Engineer: The surface to be covered is a mostly helical patch of a reverse transcriptase-like protein from Terrabacteria group bacterium ANGP1, where hydrophobic and charged side chains lie beside an acidic loop.

The target sequence, possibly a single domain, is MNAATLHAYVAAAEPASGRMGTGIVFTNAQGRPLRKIGRALPEGTNPGLAAFRGIVHALWTSRRLGCRRVVVHCQDREVVAQINGEDDVAEEYVGPYLEVRALLHAYRAARVEPGHQGRDDAHWLRVAHELANAAMDCEVDETVEDLPLWSTLVAERSTA

The starting 75-residue minibinder is MEEEEEELEEELFRMFREQAREFARKEPSEETLKEFMKFFKEVVKEFNDSDDGRFFKYFVKYLYEYLKRRLKRKQ

The two are predicted to dock like this:
Amino acid sequence: MNAATLHAYVAAAEPASGRMGTGIVFTNAQGRPLRKIGRALPEGTNPGLAAFRGIVHALWTSRRLGCRRVVVHCQDREVVAQINGEDDVAEEYVGPYLEVRALLHAYRAARVEPGHQGRDDAHWLRVAHELANAAMDCEVDETVEDLPLWSTLVAERSTA
Amino acid sequence: MEEEEEELEEELFRMFREQAREFARKEPSEETLKEFMKFFKEVVKEFNDSDDGRFFKYFVKYLYEYLKRRLKRKQ
């Protein structure tokens, strides 16, 4: 019974001349880290698209785990505003936007929030940003670190 | 009984994302909307009554609403 809320912290890398990156940190409701992901994205991917892709990745990951409650925290406030209907969606983001909106219906309670003060939000967003930056320089496209609590959570869900 | 459908799901989702991008670039019109909905209704039938089917139905719903909003703005 994992009715507890899963948290995901998403950040894009600093723009550079090479590839782009996105970083994701999953935590439980108590702020304990579960999984860290760094993902390289094609050269020319702008930071907004990187943030969108990170949010999509986070929502698919938690959906496949069977989580019913999720909060995604995103560094890019403009992306969050577009997802939440506060701004018109830029044409280049329509695909991932639609994916996010559809995925949010897969949960009992799901939302996307801008990064803000409180608990460990600033810390985990900074870690996600560092993961995104590191991913740009890795030879592999994706680096995943599963912490002990992630393995426990996965084991609990595999009995379904 | 395993999740081998996960690979098929990812491939079909990639196709939908690509199609959505292409339609988002087109000039909105009543004919474009009808053509788009016909195509996606056929694909969505493949996932009827499943979690993936529900996802694709919402995806199509939001894309249709997005295209409708664009058409209204151009009038």
């Amino acid at each position: 019974m994992n009715a507890a809320t899963l948290h995901a912290y998403v950040a894009a890398a600093e723009p550079a001349s090479g590839r782009m990156g996105t970083g994701i940190v999953f935590t439980n409701a108590q702020g304990r880290p579960l999984r860290k992901i760094g993902r390289a994205l094609p050269e020319g991917t702008n930071p907004g698209l990187a943030a969108f892709r990170g949010i999509v990745h986070a929502l698919w990951t938690s959906r496949r785990l069977g989580c019913r409650r999720v909060v995604v925290h995103c560094q890019d406030r403009e992306v969050v505003a577009q997802i939440n209907g506060e701004d018109d969606v830029a044409e280049e983001y329509v695909g991932p936007y639609l994916e996010v909106r559809a995925l949010l219906h897969a949960y009992r309670a799901a939302r996307v929030e801008p990064g803000h003060q409180g608990r460990d939000d600033a810390h985990w967003l900074r870690v996600a940003h560092e993961l995104a930056n590191a991913a740009m320089d890795c030879e592999v496209d994706e680096t995943v670190e599963d912490l002990p609590l992630w393995s426990t959570l996965v084991a609990e869900r595999s009995t379904a | 009984m395993e999740e081998e459908e996960e690979e098929l799901e990812e491939e079909l989702f990639r196709m939908f994302r690509e199609q959505a991008r292409e339609f988002a670039r087109k000039e909105p019109s009543e004919e474009t909307l009808k053509e788009f909905m016909k195509f996606f209704k056929e694909v969505v039938k493949e996932f009827n009554d499943s979690d993936d089917g529900r996802f694709f139905k919402y995806f199509v719903k939001y894309l249709y609403e997005y295209l409708k909003r664009r058409l209204k703005r151009k009038q």

Analyst: Every structure and binding effect here is computed rather than measured.

Engineer: What does E10Q do in the binder's first helix?

Analyst: The starting design has no reliable pose, so E10 has no assignable partners. Predicted affinity is about the same, and removing the charge leaves the pose unsettled. The start remains the current lead.

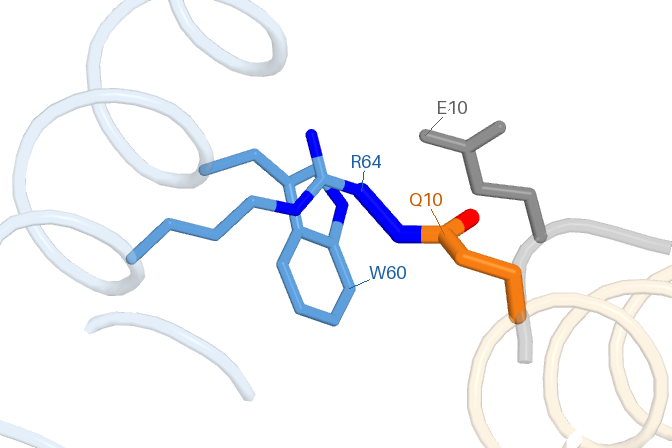
E10Q near target W60 and R64, with the old side chain gray, the new one orange and target residues blue. Each close-up shows one of several predicted models, with close polar atoms joined by dashes; the description keeps to bonds found in a majority of the models.

Engineer: What about F13M, R17T and R21V in helix 1, with F59S in helix 3?

Analyst: This variant is expected to be a stronger binder and becomes the current lead. A pose emerges: M13 rests against target W60 and E99, T17 against G95, L98 and E99, and V21 against V94, while S59 grazes L98 and A102. Smaller side chains may let helix 1 approach the target, though no single substitution can be credited.

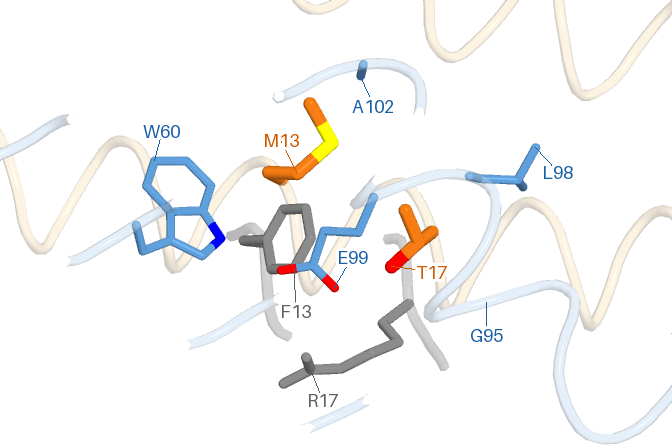
R17T and F13M with target W60, G95, L98 and E99.

Engineer: And E10D, V21R, Y58R and Y62F?

Analyst: Binder E10 touches target W60 and pairs with R64, and V21 meets V94. Both tyrosines lie against target H105, with Y62 hydrogen-bonding to it and R101. Predicted affinity is far lower, and the pose becomes uncertain. Arginines may suit the V94 and H105 sites poorly, and phenylalanine lacks the bonding hydroxyl.

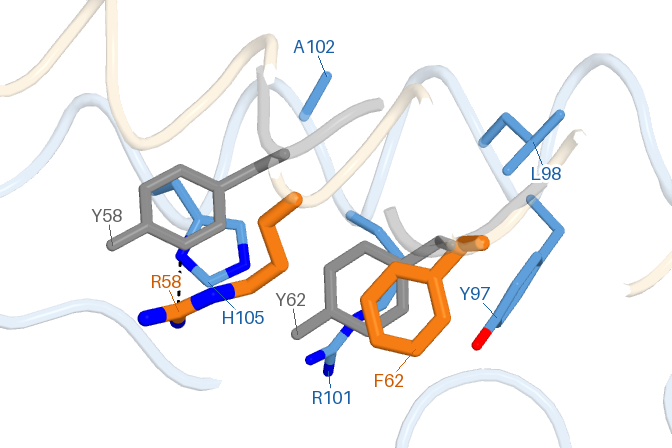
Y62F and Y58R with target R101, A102 and H105.

Engineer: How do F55W, Y62K, L63M and R70Y fare, all in helix 3?

Analyst: F55 covers target A102 and A106, Y62 engages R101 and H105, L63 meets L98, and R70 pairs with E91. The set is predicted to diminish binding sharply, leaving no dependable placement. Tryptophan may be too bulky, lysine could repel target R101, and tyrosine cannot keep the salt bridge.

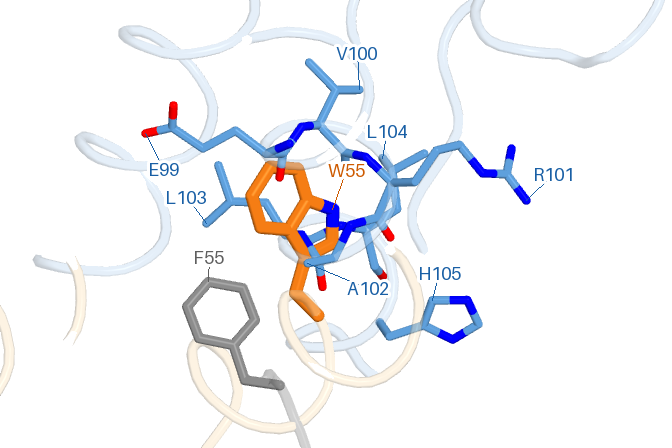
F55W overlaid on the earlier pose, near target A102 and L103.

Engineer: Suppose the substitutions are E10K, F55L, S59F and R73K.

Analyst: Binder E10 and R73 form salt bridges with target R64 and D88, while F55 and, faintly, S59 touch A102. The predicted effect is negative. L55 contacts target W60, A102 and L103, F59 reaches L98, and K73 keeps the D88 bridge. However, K10 has no lasting partner, and binder R14 loses its bridge to E99. The charge reversal or the missing ring at 55 could be responsible.

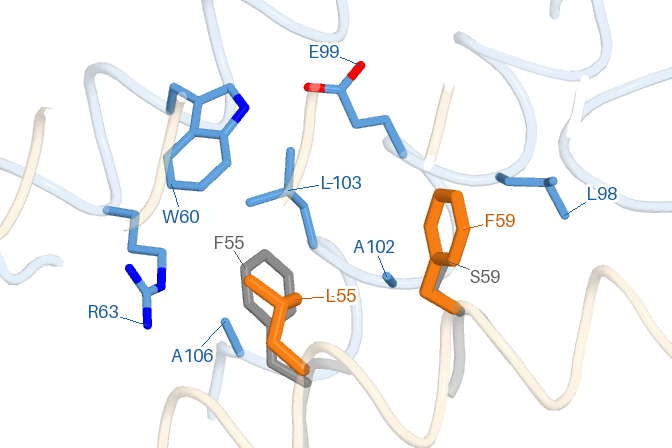
F55L and S59F with target W60, L98, A102 and L103.

Engineer: What comes of M13I, F55E, Y62M and Y66I?

Analyst: M13 sits against target W60 and E99, and the three aromatics line the target helix from V94 to A106. This is expected to be a much weaker binder, with no settled pose. Removing three rings and placing a charge against alanines probably undermines the hydrophobic face.

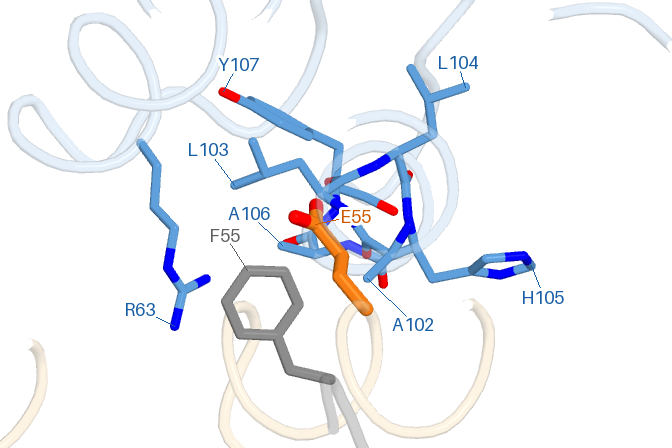
F55E overlaid on the earlier pose, near target A102 and A106.

Engineer: And D51P alone?

Analyst: D51, in binder helix 3, has no consistent target contact. Predicted affinity is lower. Proline gains no partner, and binder R14 loses its bridge to target E99, although two like-charge approaches also disappear. Proline may alter the local backbone, but the contacts leave the cause unclear.

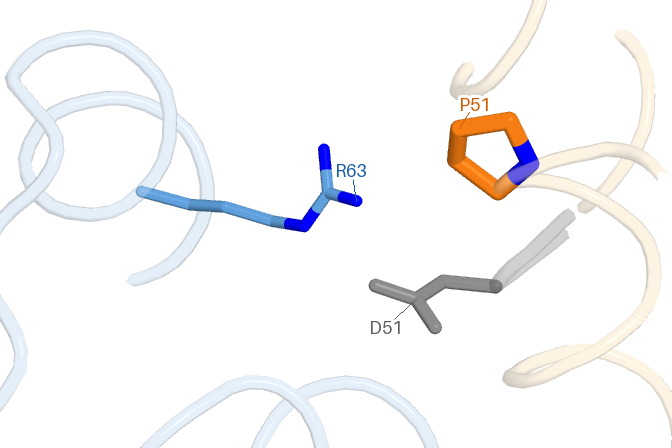
D51P near target R63, with the old binder overlaid on the new pose.

Engineer: What does A24V do?

Analyst: A24, in helix 1, makes no regular contact with the target. Predicted affinity is essentially unchanged, so the substitution is not kept. Valine reaches target E91 and V94, and binder Y66 gains a hydrogen bond to the V89 backbone. Extra contacts need not improve a design.

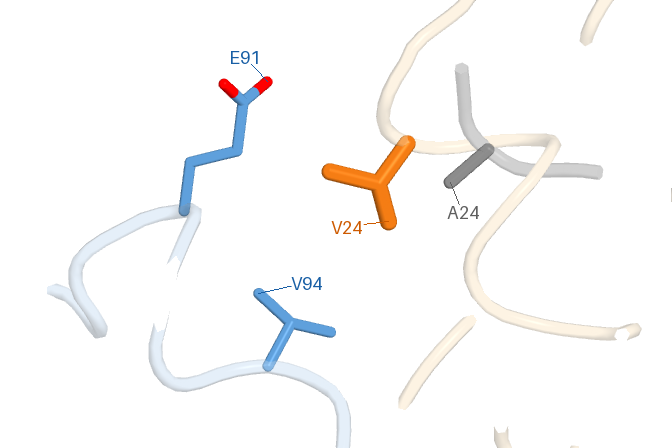
A24V with target E91 and V94.

Engineer: How about F55V, S59L, Y62Q and L63Y?

Analyst: These helix 3 residues face target L98, R101, A102, H105 and A106. The predicted effect is strongly negative, and the binder cannot be placed reliably. A new ring at 63 apparently cannot make up for those removed at 55 and 62.

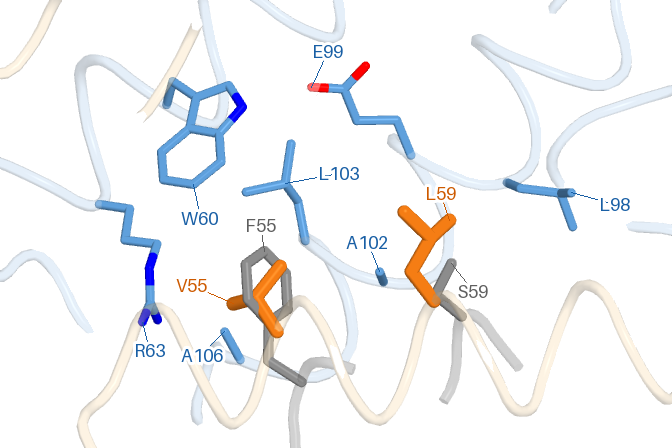
F55V and S59L with target W60, L98, A102 and A106.

Engineer: Take E10Y, A20P, R54Y and Y62R.

Analyst: E10 pairs with target R64, A20 and R54 brush L98 and H105 respectively, and Y62 bonds to R101 and H105. The variant is expected to be a weaker binder. Its pose is unresolved, but proline could disrupt helix 1, and arginine at 62 would face the positive target R101.

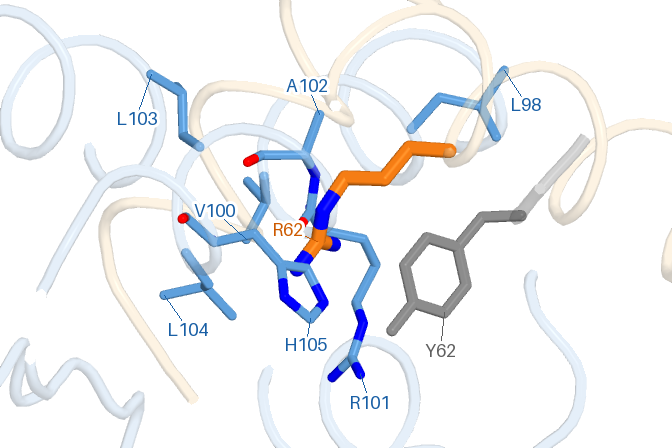
Y62R overlaid on the earlier pose, near target R101 and H105.

Engineer: What happens with E6A, E7K, R14L and F55P?

Analyst: E6 and, lightly, E7 touch target R64, R14 pairs with E99, and F55 covers A102 and A106. Predicted affinity is much lower, with no trustworthy pose. Proline is a plausible cause, since it removes the ring and strains a helix, though the other changes may contribute.

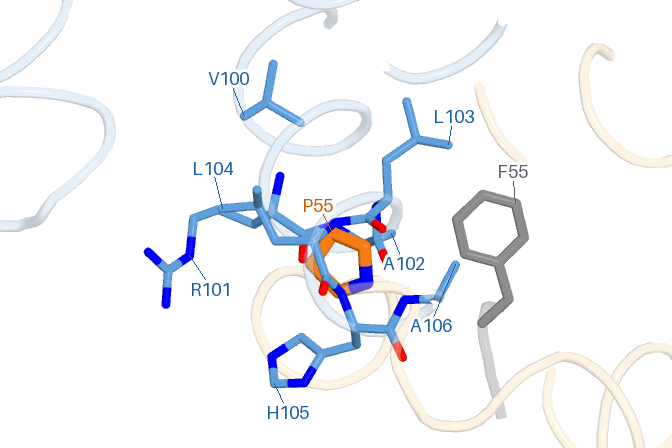
F55P overlaid on the earlier pose, near target A102 and A106.

Engineer: And E6Q, R14I, R54Y and F55V?

Analyst: E6, R14 and F55 have those same partners, and R54 skims target H105. Together these are predicted to diminish binding greatly, and no clear pose remains. Valine is short and a poor helix former, so it probably cannot replace the phenylalanine's packing.

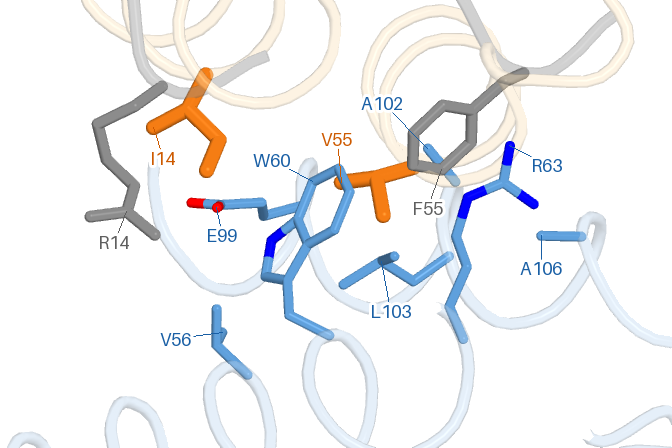
F55V and R14I overlaid on the earlier pose, near target W60, E99 and A102.

Engineer: What about D52E?

Analyst: D52, in helix 3, has no stable target partner. The predicted effect is neutral, and the current lead stands. The longer acid also finds no partner, although binder D51 now pairs with target R63 and binder R54 leans on H105.

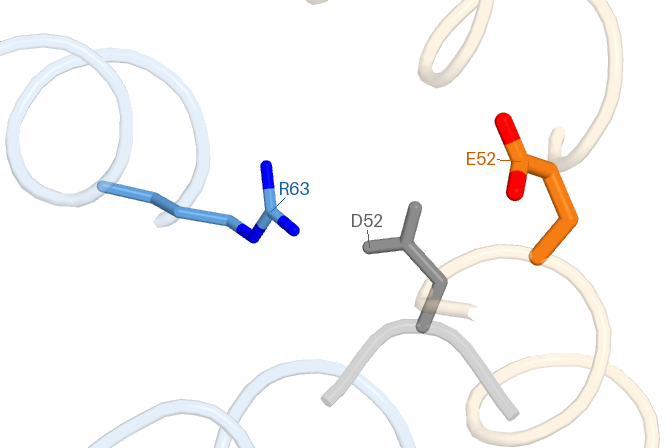
D52E near target R63.

Engineer: How do E6A, S59F, L71V and K74A compare?

Analyst: E6 lies against target R64, S59 only grazes L98 and A102, and L71 and K74 lack persistent contacts. This set is predicted to boost binding and becomes the current lead. A6 still touches R64, F59 fits against target L98, E99 and A102, and F55 gains H105. Binder R14 loses its E99 bridge, which therefore seems dispensable. The restored ring plausibly fills space that serine left open, but S59F also appeared in a variant with lower predicted affinity, so the accompanying substitutions matter.

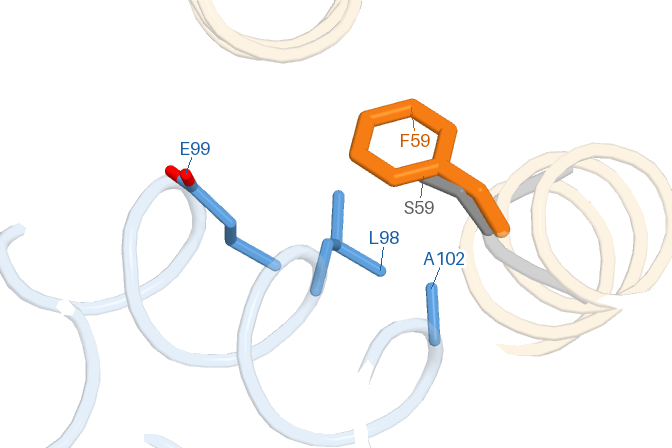
S59F with target L98, E99 and A102.

Engineer: From there, what do E10L, F55Y, Y58S and R73N do?

Analyst: E10 and R73 pair with target R64 and D88, Y58 meets H105, and F55 nestles among W60, R63, A102, H105 and A106. The predicted effect is heavily negative, and the pose is indeterminate. An added hydroxyl may fit badly at 55, while serine removes a ring and the charge pairs cannot form.

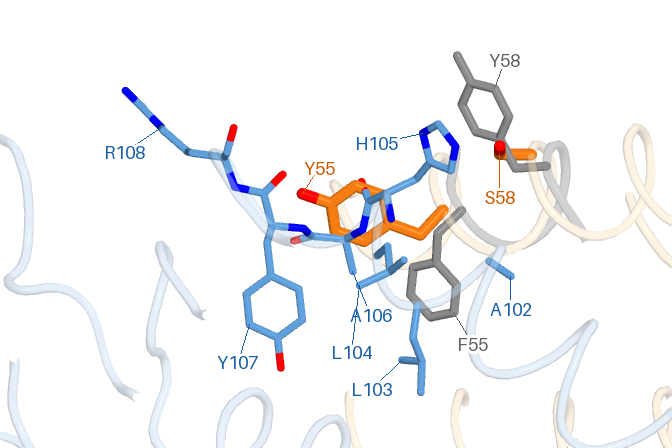
F55Y and Y58S overlaid on the earlier pose, near target A102, H105 and A106.

Engineer: And E9L by itself?

Analyst: E9, in helix 1, touches target W60 and forms a salt bridge with R63. Predicted affinity is higher, making this the current lead. Leucine itself holds no steady contact, but the binder shifts. A6 and E10 leave target R64, and E10 leaves W60, while T17 gains V94 and V21 gains E91 and V94. Releasing the salt bridge may let helix 1 settle toward V94.

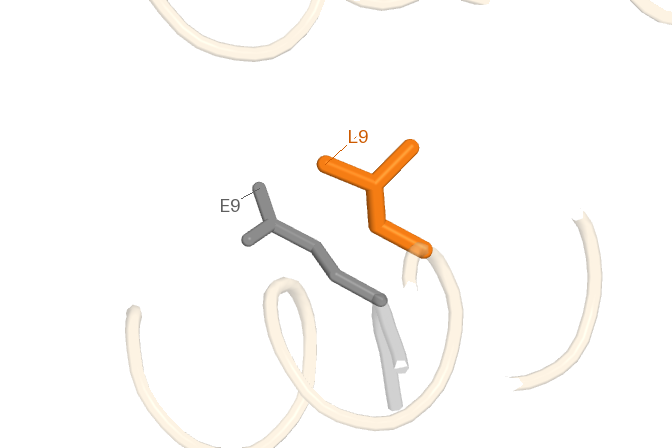
E9L, with the old binder overlaid on the new pose.

Engineer: What does E2S do?

Analyst: E2, at the start of helix 1, has no sustained target contact. The variant is expected to be a far weaker binder. Serine has no partner either, yet the pose moves. E10 regains target W60 and R64, and M13 meets W60, while T17 loses V94 and both V21 and R25 lose E91. This roughly undoes the previous shift, though the contacts do not explain why serine causes it.

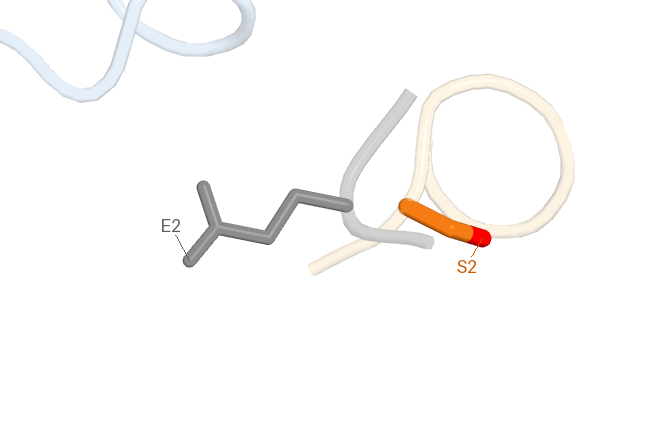
E2S, with the old binder overlaid on the new pose.

Engineer: Which design is best overall?

Analyst: The one from the E9L step, with a confidently modelled interface and far higher predicted affinity than the start. It carries E6A, E9L, F13M, R17T, R21V, L71V and K74A, with position 59 back to phenylalanine.

Its sequence is MEEEEAELLEELMRMFTEQAVEFARKEPSEETLKEFMKFFKEVVKEFNDSDDGRFFKYFVKYLYEYLKRRVKRAQ

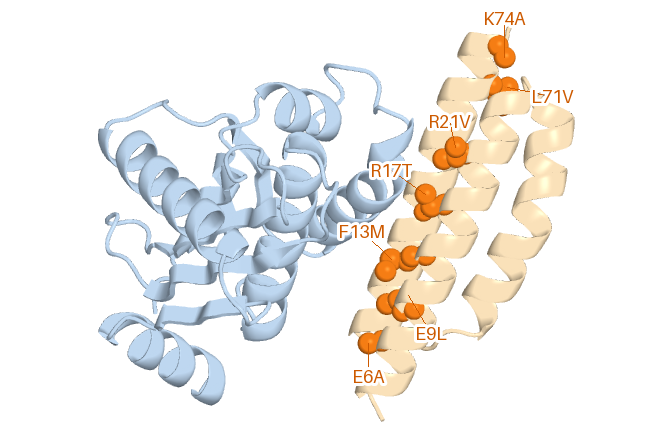
The final complex, with the target pale blue, the binder pale orange and side chains that differ from the start as orange spheres.

Engineer: So what does this target want from a binder?

Analyst: The predictions favor a largely aromatic stripe on binder helix 3. F55 sits among target W60, E99, A102 and L103, Y58 and Y62 lie against A102 and H105, F59 and L63 cover L98, and Y66 meets V94. Y62 also hydrogen-bonds to H105.

On helix 1 they favor modest, uncharged side chains: M13 against target E99, and T17 and V21 around V94. Polar contacts line the rim, where binder R25 pairs with target E91, R69 and R73 pair with D88, and the backbone of D51 bonds to R63. Leucine is preferred to glutamate at binder position 9, apparently through the pose.

They argue against replacing binder F55 or Y62, since every such variant has lower predicted affinity, though neither is changed alone. They also disfavor prolines in the helices and serine at position 2, so even residues without a target contact need care.